# Side-chain changes in a minibinder against glutathione peroxidase

The starting design is a helical minibinder of 63 residues that finds no well-defined position on its target, a vertebrate glutathione peroxidase. All structures and binding outcomes described here are computed, and none is measured.

Target sequence: MGWGCRWGRALLCGAAAVRGAARRMCAQADEWRSATSIYDFHARDIDGRDVSLEQGFVCIITNVASKCGKTAVNYTQLVDLHARYAEKGLRILAFPCNQFGKQEPGDDAQIKAFAEGYGVKFDMFSKIEVNGDGAHPLWKWLKEQPKGRGTLGNAIKWNFTKFLINREGQVVKRYSPMEDPYVIEKDLPAYL

Starting binder sequence: MLTKEEVRKRGREILEKARQGKLKEAELEIFQLYDQAEGESKKVADKEMAKVFGMIEKVQAAQ

Predicted complex (target, then binder):
Amino acid sequence: MGWGCRWGRALLCGAAAVRGAARRMCAQADEWRSATSIYDFHARDIDGRDVSLEQGFVCIITNVASKCGKTAVNYTQLVDLHARYAEKGLRILAFPCNQFGKQEPGDDAQIKAFAEGYGVKFDMFSKIEVNGDGAHPLWKWLKEQPKGRGTLGNAIKWNFTKFLINREGQVVKRYSPMEDPYVIEKDLPAYL
Amino acid sequence: MLTKEEVRKRGREILEKARQGKLKEAELEIFQLYDQAEGESKKVADKEMAKVFGMIEKVQAAQ
């Protein structure tokens, strides 16, 4: 009768179940660290569909808000860049975020309607967090990339931070909220 | 609504925080100031933002 073996298995099994749940939580929390490109991630689009990021495009990834002083200039210029460069391989991935001044309070339907008012035809995503433990895994990964690091720490600093992504899914530059989308245009030819 | 002079005063206060090495605080506050300013005061806020980022770069280079 293997009582010690069963007790050890039951304790290991119980510890494994707790460790399994904790490992799934820790693996989910840290799974992004093993990613090698943006193509290792999924995101929920603004319509609630879980989508993979499409390979082979130059991407601008940005956190957006509808009630920021920079909203009009950013949406207007991003729409224009997309219209001029989409056929050349540009994609724009916009992630609503309410963490800066609470300037994106609406639900996804309201945010979608707002973006449609600017003529957005690029990719809008479901609202997320970009900083803290609850940040979307893609955004945790972006901030840790050599060329995605910030100047005063890696945290996202305000609405309309931008990352330029090459066709291999690698971060090639981070742009501050002060840098309007047309600043990025100067860098696009090198990667398109 | 912030007047031009209120923006200049806030800008000076934020600039001093950057000079003192409170760089993350100064960066956050200058974004907030720029966002709050409207009309002609936004042009003043843009100038203040340039000054604050210039100081942040200067202080960072000295570290």

Each step changes the current lead, the best design so far, and is compared with it.

## Step 1: L23I

Binder L23 lies in helix 2 and has no assignable target partner. With isoleucine there, computed binding goes down. The binder's placement remains uncertain, so contacts cannot explain the loss.

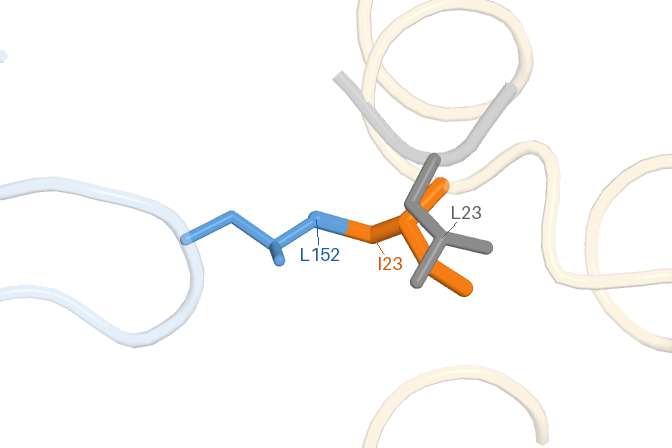
L23I near target L152, with the old side chain in gray, the new one in orange and the target in blue. The close-ups each come from a single predicted structure, whose polar contacts are dashed; the text goes by what most predictions agree on, which may be fewer bonds.

## Step 2: E57K

This change reverses the charge of binder E57 in helix 3, whose contacts are likewise undefined. The predicted effect is about neutral. K57 makes no consistent contact with the target, and the starting design remains the current lead.

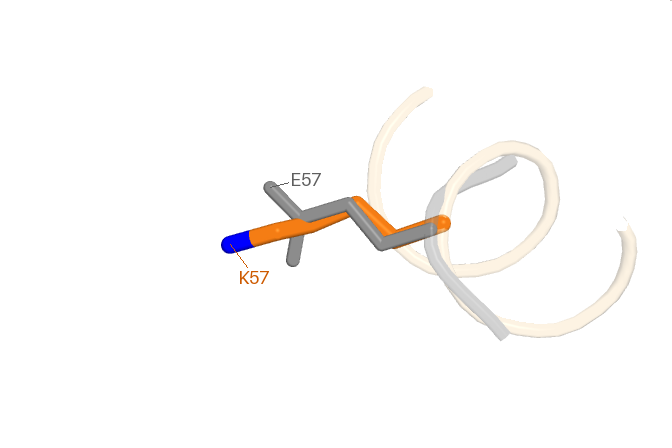
E57K, with no target residue close enough to be drawn.

## Step 3: L23Y

Binder L23, still without a defined partner, becomes a larger, aromatic tyrosine. The modelled interaction gets weaker. No reliable pose emerges to suggest why, and leucine stays.

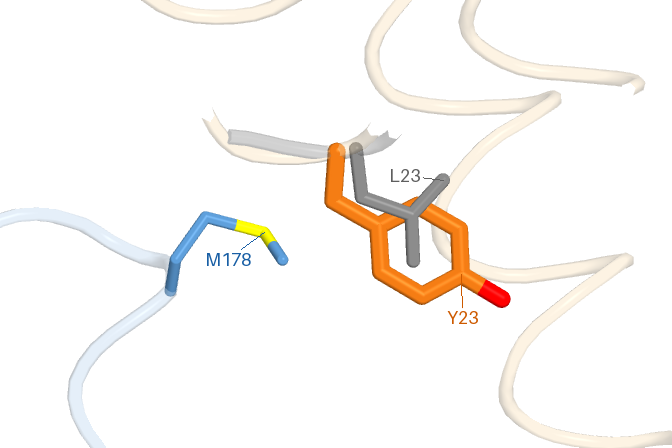
L23Y near target M178, with the old binder laid onto the new pose.

## Step 4: F31Y + Y34W + D46V

Binder F31 and Y34 in helix 2 change together with D46 in helix 3, and none has established contacts beforehand. Computed binding goes up, making this variant the current lead.

Binder Y31 now rests against target K157, W158 and P177, binder W34 against target K70, P177 and M178, and binder V46 against target M178. Broad rings and a nonpolar valine plausibly suit these loops, where even the lysines offer hydrocarbon stems. This step alone cannot divide the credit.

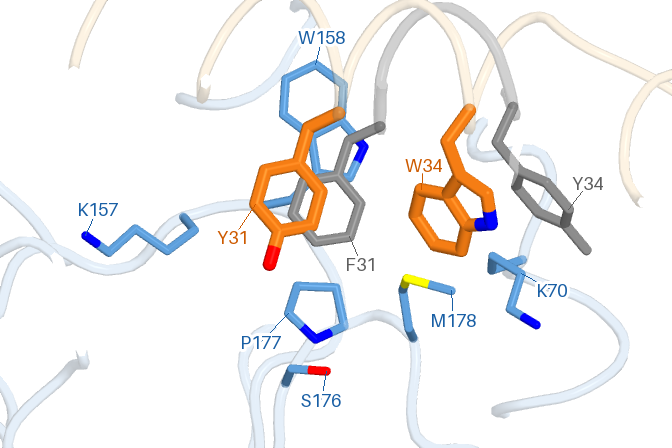
F31Y and Y34W among target K70, K157, W158, S176, P177 and M178.

## Step 5: W34Y

Binder W34, which contacts target K70, P177 and M178, returns to tyrosine. The predicted effect is strongly negative, and the pose becomes uncertain. The larger tryptophan ring probably spans these residues better, and it is retained.

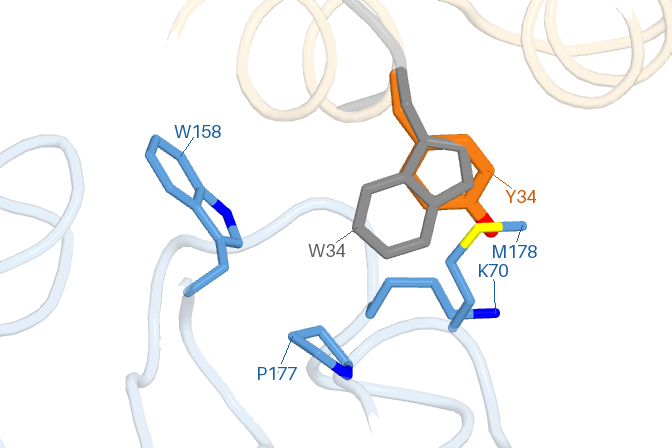
W34Y beside target K70, W158, P177 and M178, with the variant laid onto the earlier pose.

## Step 6: E27W + W34Y + D35F

In helix 2, binder E27 lies against target L152 and K157, forming a salt bridge with the lysine. Binder W34 covers target K70, P177 and M178, while binder D35 touches target W158 and hydrogen-bonds to Q103 and the G69 backbone.

Replacing all three is computed to be highly unfavorable and leaves no dependable pose. W34Y already causes a large loss alone, so the other two changes cannot be judged.

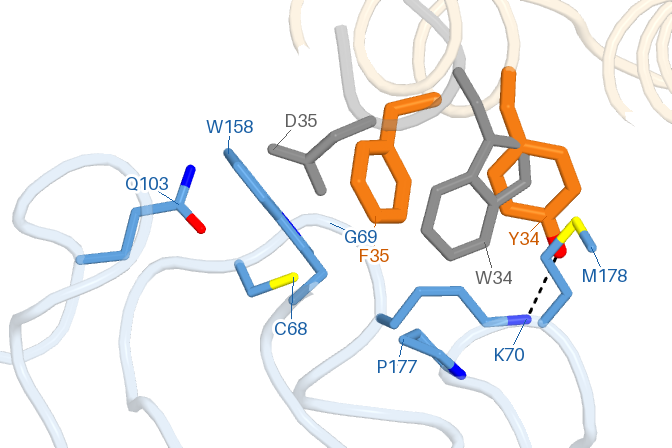
D35F and W34Y near target G69, K70, Q103, W158, P177 and M178.

## Step 7: Y31F

Binder Y31, set against target K157, W158 and P177, loses its hydroxyl group. This is predicted to diminish binding, and the placement becomes unreliable. The hydroxyl may suit a partly polar environment, although no specific hydrogen bond is identified. Y31 is kept.

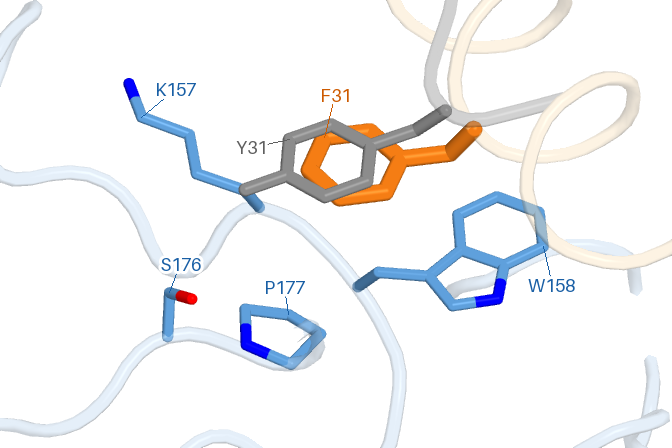
Y31F beside target K157, W158, S176 and P177.

## Step 8: E27L

Leucine replaces binder E27, which touches target L152 and pairs with the charge of K157. The modelled interaction gets stronger, and E27L is carried forward.

L27 lies against target K157 without a salt bridge. Elsewhere, target L152 gains contact with binder F53 and loses it with binder Q60. An exposed salt bridge often contributes little because water competes for both charges, so nonpolar contact with the lysine stem may be worth more.

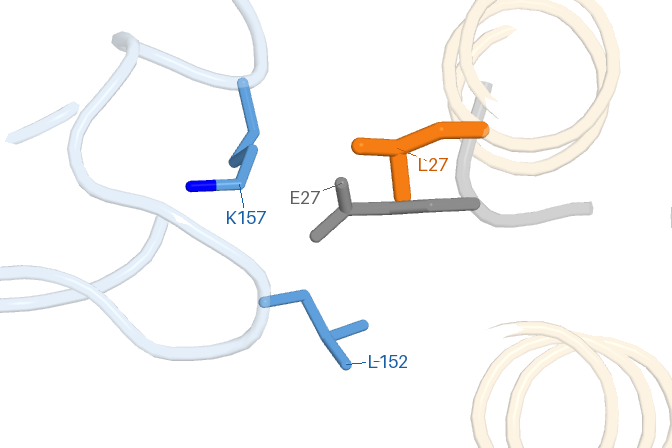
E27L next to target L152 and K157.

## Step 9: Y31I

The ring of binder Y31, which meets target K157, W158 and P177, gives way to branched isoleucine. Computed binding drops sharply, with no settled pose. The loss exceeds that of Y31F on the previous lead, suggesting that the flat ring matters as well as its hydroxyl.

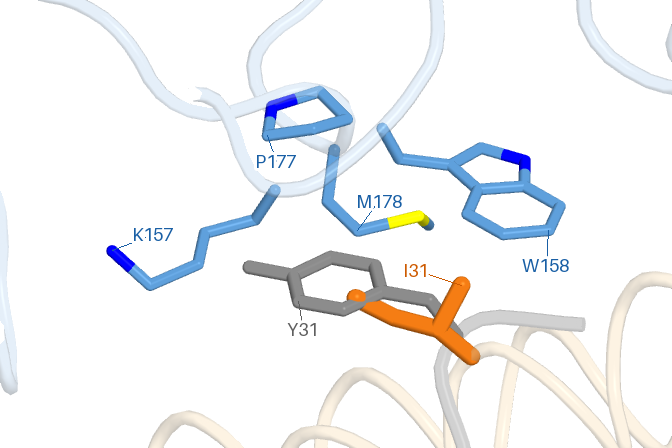
Y31I among target K157, W158, P177 and M178.

## Step 10: L28K + V46M + F53M

Binder L28 in helix 2 grazes target F100, K157 and W158. In helix 3, binder V46 contacts target M178 and binder F53 contacts target L152. Together, the changes make the modelled interaction much weaker.

The variant cannot be placed reliably. A new positive charge near target K157 or a poorer fit of either methionine could contribute, but these effects are not separated.

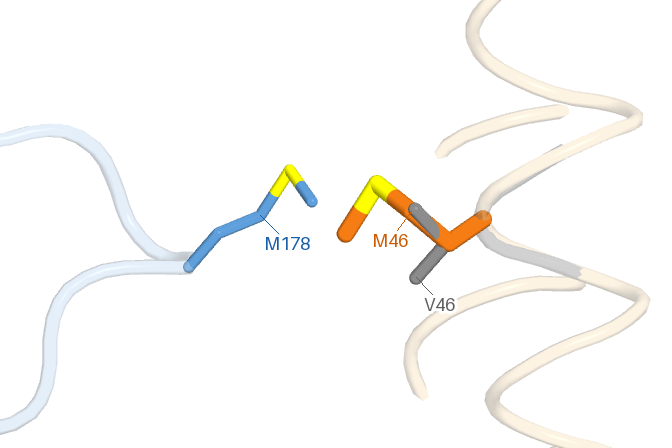
V46M near target M178, with the variant laid onto the earlier pose.

## Step 11: W34F

Phenylalanine takes the place of binder W34 against target K70, P177 and M178. The change is predicted to diminish binding greatly, and the defined pose is lost. Both smaller aromatics fare poorly, which points to the size or shape of the tryptophan ring.

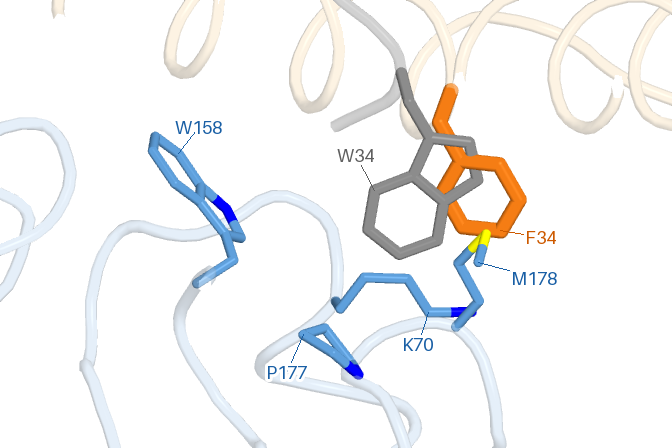
W34F beside target K70, W158, P177 and M178.

## Step 12: E57K

Binder E57, now just brushing target L152, again becomes lysine. Computed binding goes up markedly, and the variant becomes the current lead.

K57 also only brushes L152, so direct contacts do not explain the gain. Longer-range electrostatics or an effect on the helix might matter only once the binder has a defined pose, which would fit the neutral result in step 2.

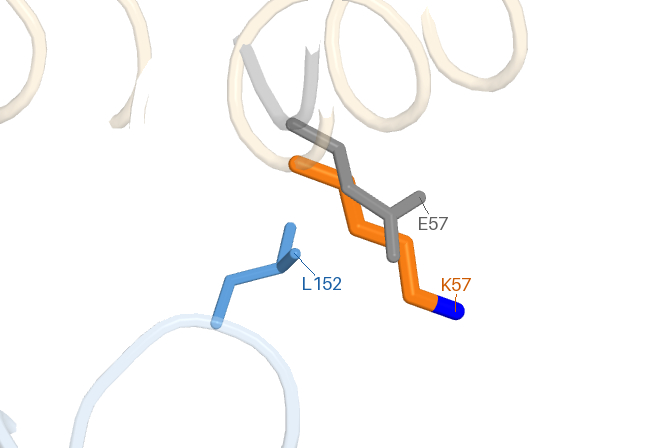
E57K near target L152.

## Step 13: Q32S

Binder Q32 in helix 2, in contact with target W158, is shortened to serine. Computed binding is essentially unchanged. S32 still reaches W158, suggesting that the glutamine amide adds little. The current lead keeps Q32.

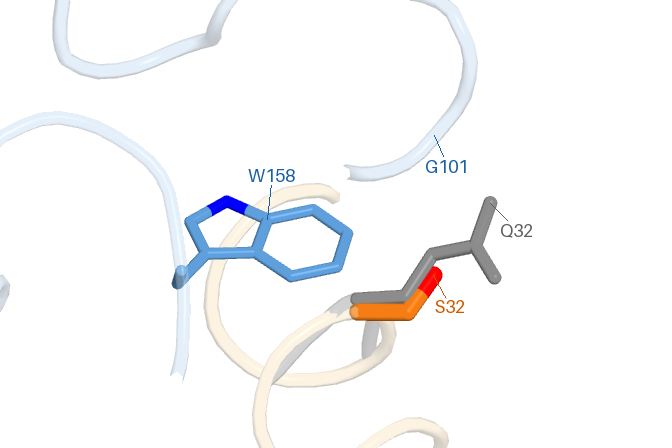
Q32S next to target G101 and W158.

## Step 14: D35W

Tryptophan replaces binder D35, which sits against target W158 and hydrogen-bonds to Q103 and the G69 backbone. The modelled interaction becomes far weaker, and no clear pose remains. A bulky ring cannot accept hydrogen bonds as the small carboxylate does, and it may also crowd the loops.

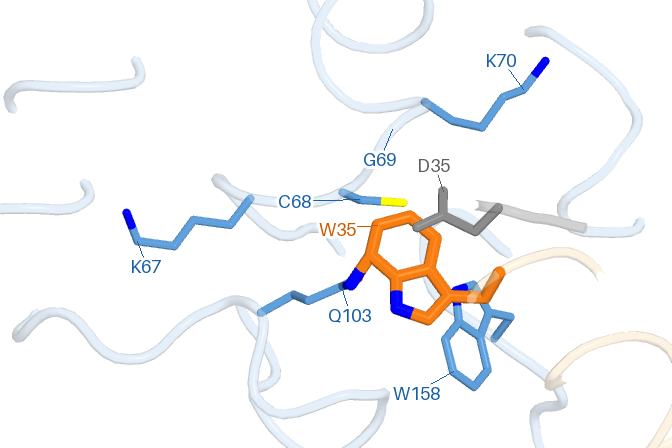
D35W among target K67, C68, G69, K70, Q103 and W158.

## Step 15: F53L

Binder F53, resting on target L152, becomes leucine. The predicted effect is large and negative. L53 still contacts L152, so the loss is not explained by a missing partner. The smaller side chain may simply cover that surface less well.

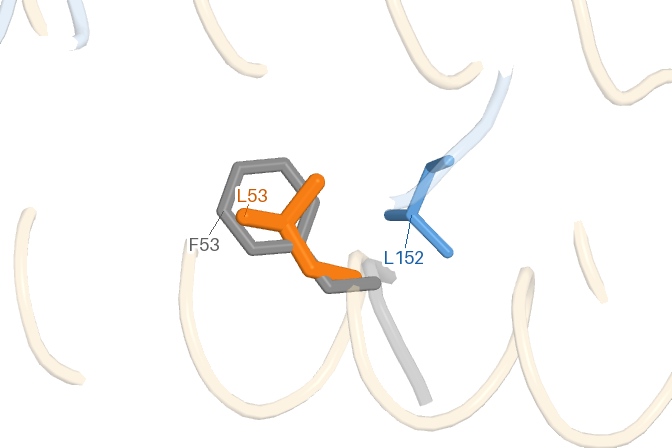
F53L beside target L152.

## Step 16: L28F + M49L + F53R

Binder L28 now lies against target F100 and W158. In helix 3, binder M49 meets target M178 and binder F53 meets target L152. The combination is predicted to boost binding, and all three changes enter the current lead.

F28 and L49 keep the same partners, while R53 stays on L152 and adds a hydrogen bond to target T151. Binder Y31 also gains contact with target M178, and binder D35 gains a hydrogen bond to target W158. F28 may suit its aromatic neighbors, and arginine offers a long stem with a polar tip, but no single change can be credited.

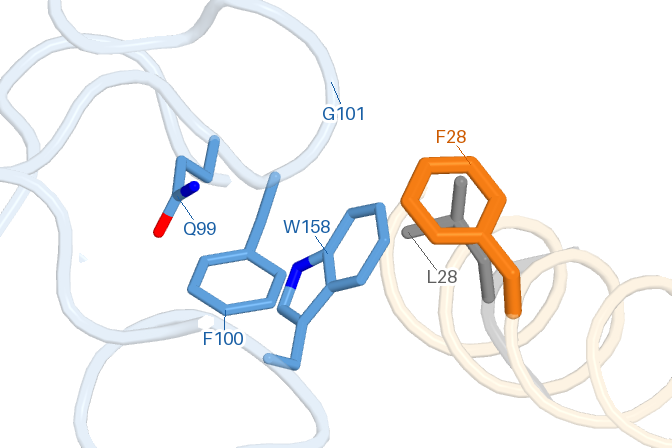
L28F among target Q99, F100, G101 and W158.

## Step 17: L27R + D35L + I56V

Binder L27 contacts target K157, and binder I56 in helix 3 contacts target L152. Binder D35 hydrogen-bonds to target Q103, W158 and the G69 backbone. With all three replaced, computed binding falls steeply and the placement is uncertain.

Leucine cannot make the aspartate's hydrogen bonds, a plausible cause. Repulsion between binder R27 and target K157, or the shorter reach of valine, could also contribute.

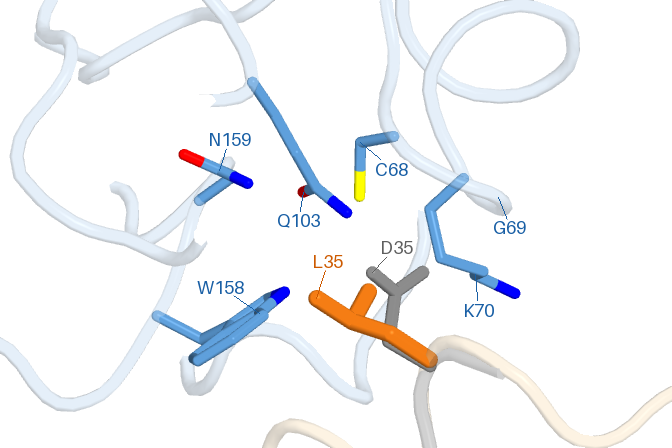
D35L near target G69, K70, Q103 and W158, with the variant laid onto the earlier pose.

## Step 18: D35V + V46I + R53W

These changes affect binder D35 at target G69, Q103 and W158, binder V46 at target M178, and binder R53 at target T151 and L152. The set is computed to be very unfavorable and yields no trustworthy pose. Losing the polar groups of D35 and R53 may be responsible, although added bulk in helix 3 cannot be excluded.

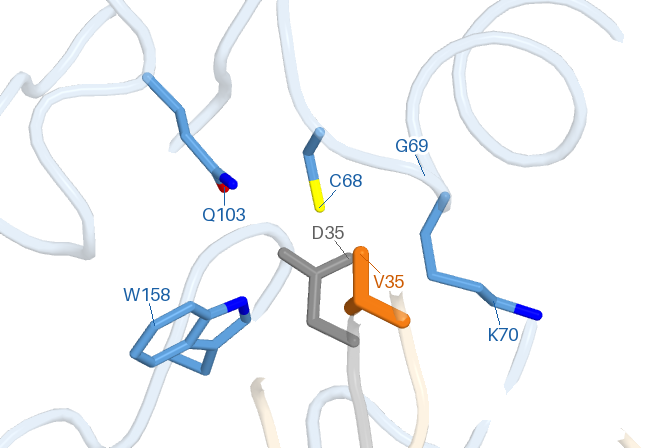
D35V beside target C68, G69, K70, Q103 and W158.

## The final design and what the target favors

The best design comes from step 16 and carries E27L + L28F + F31Y + Y34W + D46V + M49L + F53R + E57K. Its predicted binding is far stronger than that of the starting design, and its interface is modelled with confidence.

Final binder sequence: MLTKEEVRKRGREILEKARQGKLKEALFEIYQLWDQAEGESKKVAVKELAKVRGMIKKVQAAQ

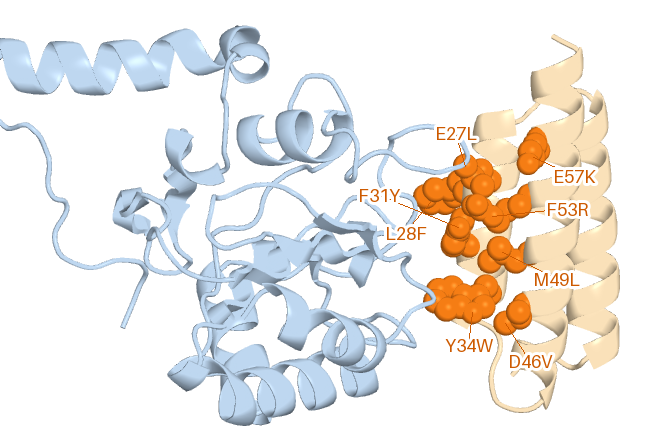
The final complex, with the target in pale blue, the binder in pale orange and side chains that differ from the start as orange spheres.

The predictions favor a largely nonpolar face on helices 2 and 3, laid across the target's loops. The clearest preferences are tryptophan at binder position 34, against target K70, P177 and M178, and tyrosine at 31, against target K157, W158, P177 and M178. Beside them, a small hydrogen-bond acceptor, aspartate at 35, suits target Q103, W158 and the G69 backbone.

Around this center, the predictions favor leucine over glutamate at binder position 27 and, once the pose is established, lysine at 57. Binder F28 against target F100 and W158, binder V46 and L49 against target M178, and binder R53 at target T151 and L152 are supported only in combination. Position 32 tolerates serine.

The predictions argue against smaller rings at 34, loss of the ring or hydroxyl at 31, and leucine at 53. Every variant with a hydrophobic residue at 35 also fares much worse, although only tryptophan is tested there alone.